Learning binder design with a nanobody and a VRR-NUC protein

The target is a VRR-NUC domain-containing protein from a marine sediment metagenome.

Target sequence: MATSKLREKQVEARIVKRAREHGGTAYKFTSPGRRAVPDRILVVPCFDMIPFVEAKRPGEVPTPSQEREHKKLRNAGAVVFVVDTYEKIDWMFEQLCNGACK

Starting nanobody, numbered sequentially along its chain: QVQLQESGGGLVQAGGSLRLSCAASGNVFRIISGGWYRQAPGKEREFVASITIRGRTNYADSVKGRFTISRDNAKNTVYLQMNSLKPEDTAVYYCAVIATGRDNTGGAAAYWGQGTQVTVSS

Predicted complex (target, then binder):
Amino acid sequence: MATSKLREKQVEARIVKRAREHGGTAYKFTSPGRRAVPDRILVVPCFDMIPFVEAKRPGEVPTPSQEREHKKLRNAGAVVFVVDTYEKIDWMFEQLCNGACK
Amino acid sequence: QVQLQESGGGLVQAGGSLRLSCAASGNVFRIISGGWYRQAPGKEREFVASITIRGRTNYADSVKGRFTISRDNAKNTVYLQMNSLKPEDTAVYYCAVIATGRDNTGGAAAYWGQGTQVTVSS
């Protein structure tokens, strides 16, 4: 119940905290003239890639503008995660650092 | 939404080779990482091999030097080349991937195949 009331800002803060705990940084990402870019890029030593991450409130999905922008990034070869709970964030870090499914 | 199809299994004599394929289809954008797991009758599923998006590989000790995992990103396919097969390699082999789908609702997720039988006779 309490986690279903999370604000987007709290979801994003967990990403920042987990990145720091893994010795990395979750940089804010902006692109002048492009308003729907993902919130952050993750530079984390145990990842062997640099993903974009979009934080949402629990149960929310990207807006149509965000979906179009994410598609452009993915088509160009980028990885874009969309996370809306602490559990999904923790799962993402575990998978990217370990490289194997569980 | 994303479906995995394993192929390339079958019956082979000891010392022989097989190449397993795991093709991702449906609403798939990109495989982030892929792996192979196996389960013999009455045993727990065990890790065989994995490959990351940049091509870093890991192998179980029991298959090092005999098995090679690879990927073809254009085909969204992960492969397992199995050489010098032994009867102990007999199992159902499962592909698993972390992949992004084309829709944007969940981002990346884990997907598992249905499995393909590999039988190595002496």

All structures and effects on binding described here are computed, not measured.

Is a nanobody with serine 33 changed to glycine, alanine 96 to valine and isoleucine 98 to phenylalanine worse at binding than the start? Yes, it is predicted to be worse. Neither version is placed reliably on the target, so contacts cannot explain the effect of these changes in the CDR1 and CDR3 loops. The start remains the working design.

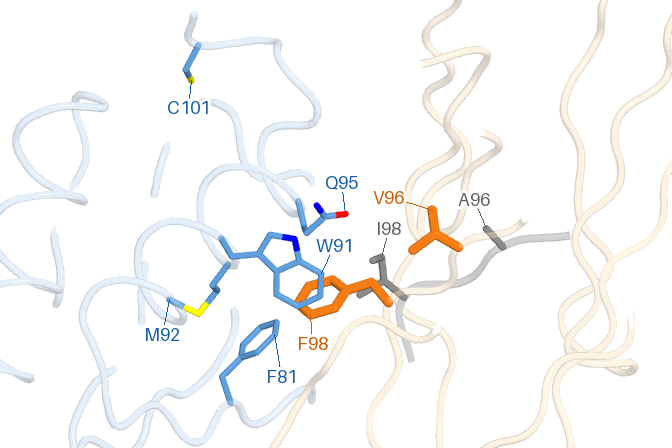
Isoleucine 98 to phenylalanine and alanine 96 to valine near target Phe81, Trp91 and Gln95, with old side chains gray, new ones orange and target residues blue. In every panel, a dashed line is a polar contact in that particular model; a bond that most other predictions lack is treated as absent in the text.

Does changing threonine 52 to serine and arginine 56 to lysine improve recognition of the target? No, predicted recognition is about the same. Both CDR2 changes preserve the general chemistry, and the binder's placement stays uncertain. Neither is kept.

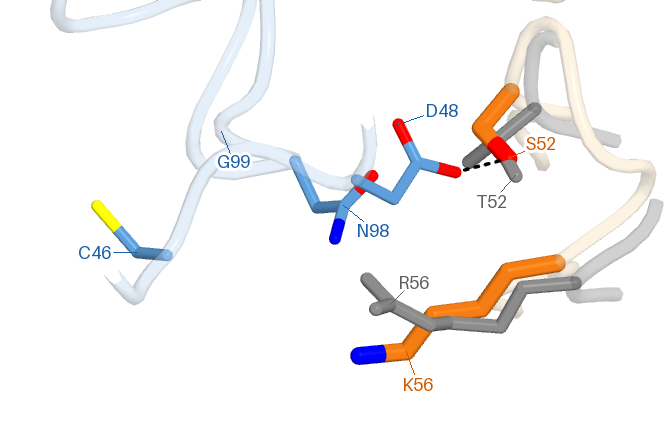
Threonine 52 to serine and arginine 56 to lysine, with target Cys46, Asp48 and Asn98.

How does isoleucine 32 to proline compare with the working design? It probably underperforms, and is dropped. Proline restricts the backbone, which might not suit CDR1, but without a dependable model of either complex that is a guess.

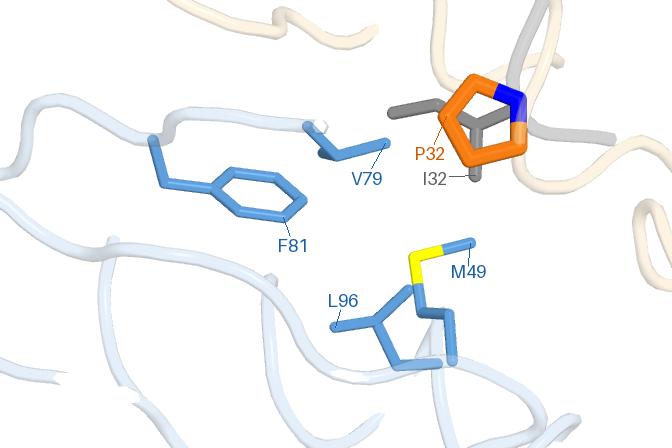
Isoleucine 32 to proline, with target Met49, Val79 and Phe81.

Is asparagine 58 to tyrosine, together with alanine 110 to glycine, an upgrade or a downgrade? A predicted upgrade, and the new working design. The binder now settles into a definite position. Its Tyr58 in CDR2 lies against target Gly99 and Ala100, small residues that plausibly leave room for a flat ring, while Gly110 in CDR3 only grazes target Trp91. Either change could be responsible.

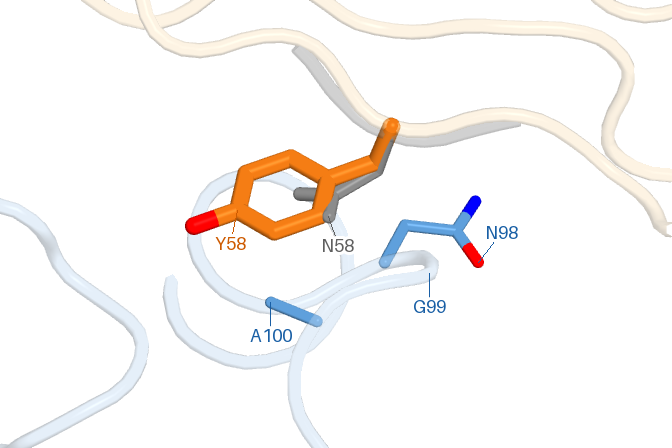
Asparagine 58 to tyrosine beside target Asn98, Gly99 and Ala100, with the old binder laid onto the new pose.

Is binding better, worse or the same with serine 50 to arginine, tyrosine 58 to glutamate and tyrosine 111 to phenylalanine? Worse, the prediction says, so all are discarded. In the working design, Ser50 in CDR2 hydrogen-bonds to the backbone of target Asn98, Tyr58 covers the adjoining residues, and Tyr111 in CDR3 brushes target Trp91. The variant has no clear placement, perhaps because charged side chains fit poorly against the Asn98 loop.

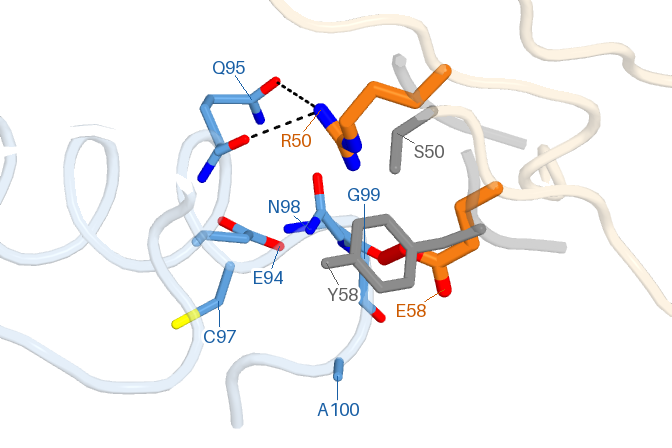
Tyrosine 58 to glutamate and serine 50 to arginine, with target Asn98, Gly99 and Ala100.

Are threonine 100 to glutamate, glycine 107 to valine and tyrosine 111 to arginine bad news? No, predicted binding rises greatly, and these CDR3 changes are carried forward. Where Thr100 simply rested against target Arg74, the negatively charged Glu100 adds a salt bridge to it, a hydrogen bond to the target's Val80 backbone, and contact with its Val79 and Phe81. Gly107 hardly reached that target strand, but Val107 lies along Phe81, Val82 and Val83 and pairs backbones with Val82, in keeping with valine's liking for strands. Arg111 only skims target Trp91, as the tyrosine did. The whole binder also shifts, bringing its Ile32 onto target Phe81 and breaking its Tyr37 hydrogen bond to target Gln95, so no single change can claim the gain.

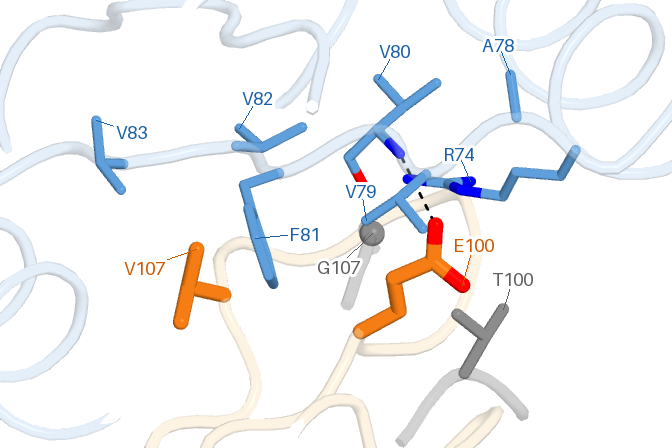
Threonine 100 to glutamate and glycine 107 to valine, with target Arg74 and Val79 through Val83.

Is the binder worse with glutamate 100 to tyrosine and glycine 101 to aspartate? Yes, it is predicted to be far worse, and the pair is rejected. The complex is no longer modelled reliably. The binder's Gly101 had no lasting contact, whereas its Glu100 paired with target Arg74, so losing that charge is a plausible cause, though it is not tested alone.

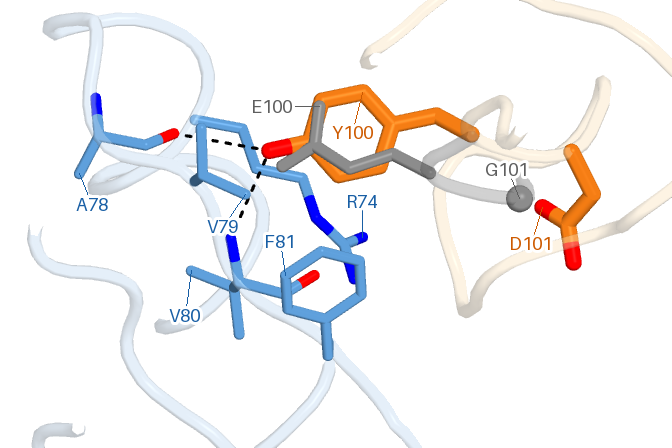
Glutamate 100 to tyrosine and glycine 101 to aspartate, with target Arg74, Val80 and Phe81.

Does recognition improve with arginine 56 to glutamine, tyrosine 58 to glutamine, glycine 101 to asparagine and alanine 109 to serine? No, computed recognition worsens sharply, and none is kept. Gln58 still meets target Ala100 but loses Gly99, while the other changed positions show no difference in contacts. Hydrogen bonds also rearrange: new ones form with target Gln95, but binder Ser50 loses its bond to target Asn98, and binder Val97 its bond to target Trp91. These losses may add up.

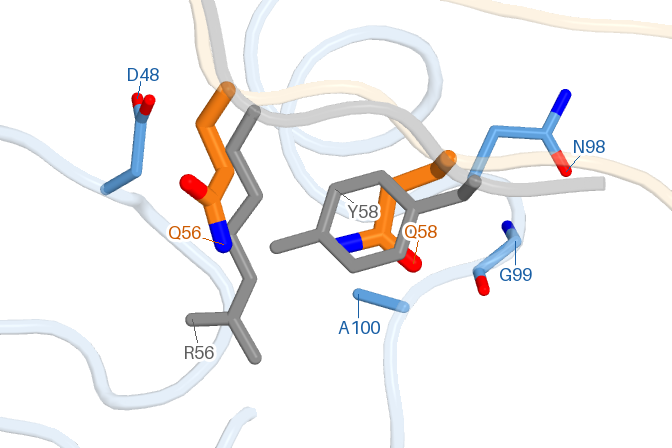
Tyrosine 58 and arginine 56 each to glutamine, with target Asp48, Gly99 and Ala100.

How does arginine 111 to leucine fare on its own? It is expected to underperform by a wide margin, so the working design keeps Arg111 this round. Both side chains make only glancing contact with target Trp91, which leaves the drop unexplained.

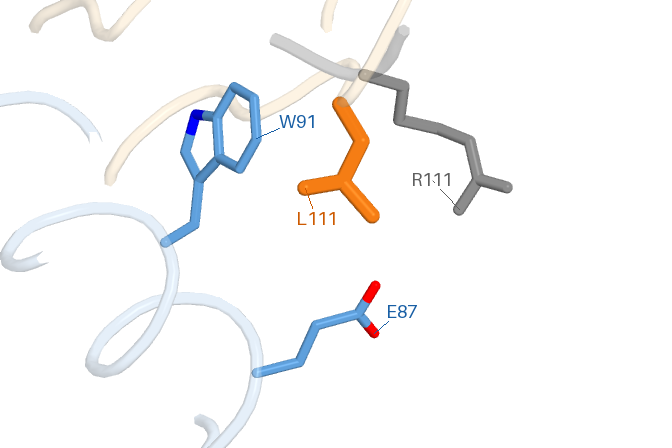
Arginine 111 to leucine, with target Glu87 and Trp91.

Is serine 33 to leucine, with alanine 109 to tyrosine, an upgrade or a downgrade? A large predicted downgrade, and it is set aside. Leu33 trades serine's hydrogen bond to the target's Gln95 backbone for contact with Gln95 and Leu96. Tyr109 presses on target Lys88 and Trp91, where alanine scarcely reached Trp91. Yet the binder's Ser50 and Val97 hydrogen bonds vanish again, suggesting that the added bulk disturbs the fit elsewhere.

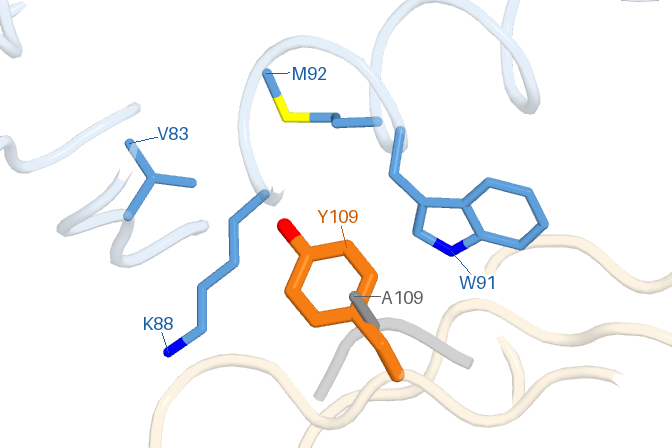
Alanine 109 to tyrosine, with target Val83, Lys88 and Trp91.

Does isoleucine 98 to glutamine leave binding better, worse or the same? Far worse in the prediction, so Ile98 stays. This CDR3 residue nestles among target Phe81, Met92, Gln95 and Leu96, and glutamine retains only Gln95. The binder's Val107 also loses its backbone pairing with target Val82. A polar amide seems a poor match for this largely hydrophobic patch.

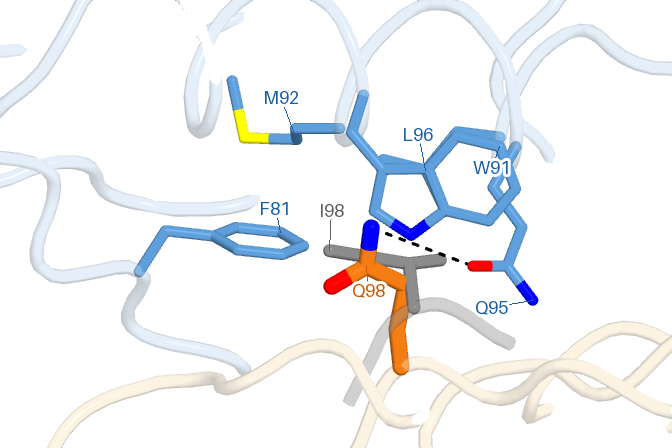
Isoleucine 98 to glutamine, with target Phe81, Met92, Gln95 and Leu96.

Is serine 33 to valine bad news for binding? No, modelled binding improves, and Val33 joins the working design. It gives up the hydrogen bond to target Gln95 and leans on target Leu96, which the binder's Ile98 releases. Binder Asn104 also gains contact with target Glu67. A compact hydrophobic side chain appears to suit this spot. Leucine reached Leu96 too, but it is larger and came with a second change.

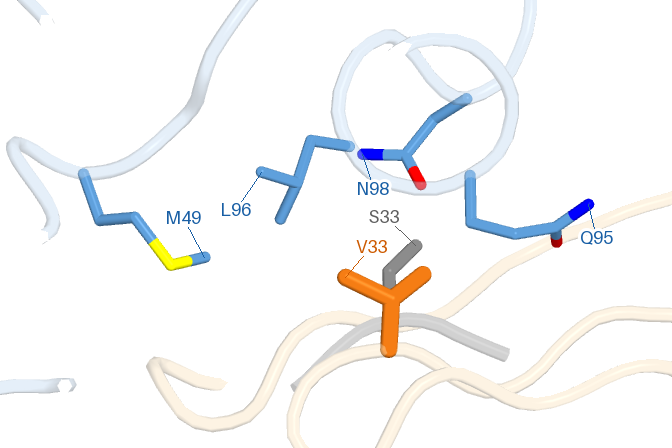
Serine 33 to valine, with target Met49, Gln95 and Leu96.

Is the binder worse with glycine 101 to glutamate, asparagine 104 to aspartate, glycine 106 to proline and arginine 111 to leucine? No, it is predicted to be better, and all these CDR3 changes are adopted. Asn104 lay against target Val61 and Glu67. Asp104 meets Pro62 and Glu67, hydrogen-bonds to His70 and uses its new charge in a salt bridge with Arg74. Pro106, which has no backbone amide hydrogen, replaces glycine's hydrogen bond to target Val82 with packing against Val82 and Asp84. The binder's Ala109 also settles onto target Glu87, Lys88 and Trp91, while its Glu101 finds no steady partner and Leu111 stays at the fringe of Trp91. That same leucine did much harm alone, so its companions may outweigh its cost or alter its surroundings.

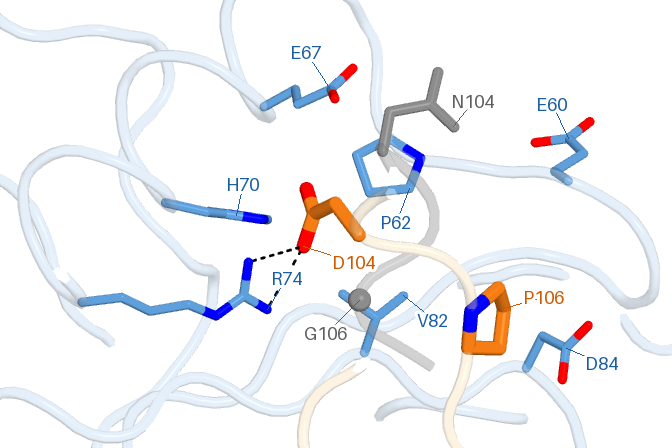
Asparagine 104 to aspartate and glycine 106 to proline, with target His70, Arg74, Val82 and Asp84.

Does tyrosine 58 to phenylalanine improve recognition? No, predicted recognition is essentially unaffected, and Tyr58 stays. Either ring covers target Gly99 and Ala100, although binder Val33 slips off target Gln95 in the variant. The ring seems to matter more than its hydroxyl.

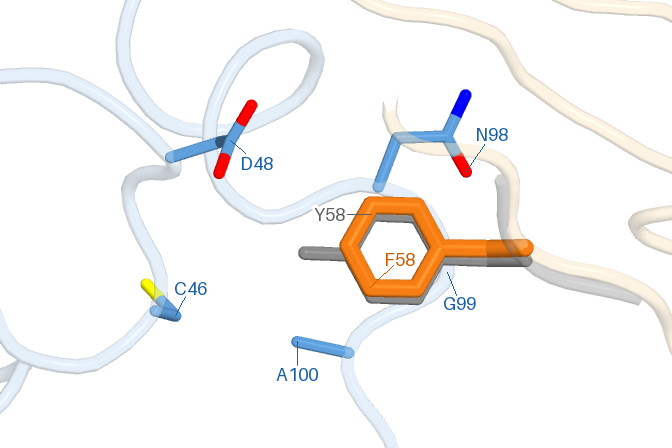
Tyrosine 58 to phenylalanine, with target Asn98, Gly99 and Ala100.

How does leucine 111 to phenylalanine measure up? It is predicted to fall far short of the working design, which keeps leucine. Either residue only brushes target Trp91, but binder Phe29 loses target Arg74 and binder Ala109 loses target Glu87. The harm may therefore be indirect.

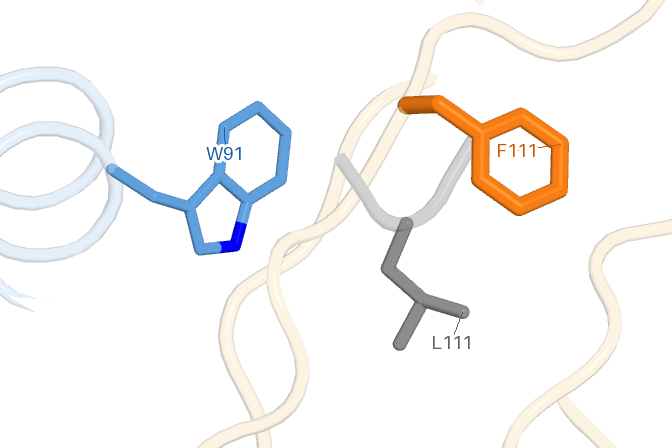
Leucine 111 to phenylalanine, with target Trp91.

Do phenylalanine 29 to tyrosine, serine 50 to leucine, proline 106 to alanine and glycine 110 to valine make an upgrade or a downgrade? A steep predicted downgrade, so none is taken up. In the working design, Phe29 in CDR1 rests on target Arg74, Ser50 bonds to target Asn98, Pro106 meets target Val82 and Asp84, and Gly110 grazes target Trp91. Leucine lacks serine's hydroxyl, but the variant cannot be placed with confidence, and the blame cannot be divided.

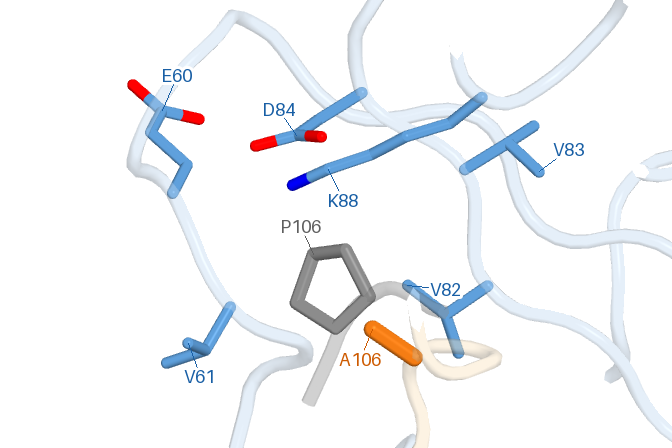
Proline 106 to alanine near target Val82 and Asp84, with the variant laid onto the earlier design's pose.

The best design overall carries Val33, Tyr58, Glu100, Glu101, Asp104, Pro106, Val107, Gly110 and Leu111. It has a confidently modelled interface and is predicted to bind far better than the start.

Final sequence: QVQLQESGGGLVQAGGSLRLSCAASGNVFRIIVGGWYRQAPGKEREFVASITIRGRTYYADSVKGRFTISRDNAKNTVYLQMNSLKPEDTAVYYCAVIAEERDDTPVAAGLWGQGTQVTVSS

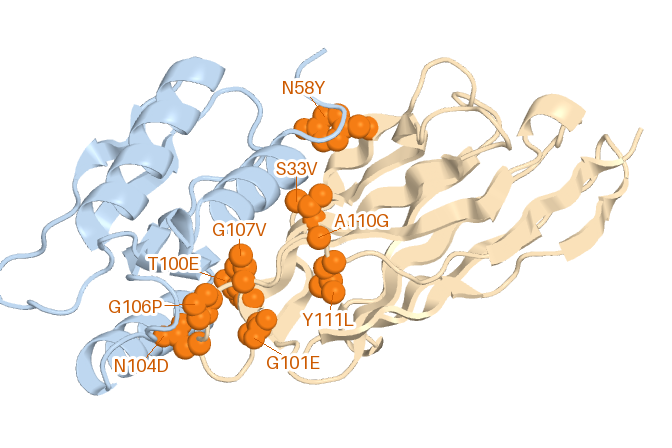
The final complex, with the target pale blue, the binder pale orange and side chains that differ from the start as orange spheres.

Against this target, the predictions favor a CDR3 with acidic side chains at 100 and 104 to meet target Arg74, a hydrophobic isoleucine at 98 against target Phe81 and Met92, and proline and valine at 106 and 107 along the target's Val82 strand. In the other binder loops, they favor a compact hydrophobic residue at 33, a small hydrogen-bonding one at 50 and an aromatic ring at 58. Of these preferences, those at 33 and 98 are the most directly supported, since the rest lean on grouped changes.

The predictions argue against a polar residue at binder position 98 and, less certainly, against removing the charge at 100 or adding bulk at 50 and 109. They also call for care at 111, which hardly contacts the target, yet where a single change can sharply lower predicted binding.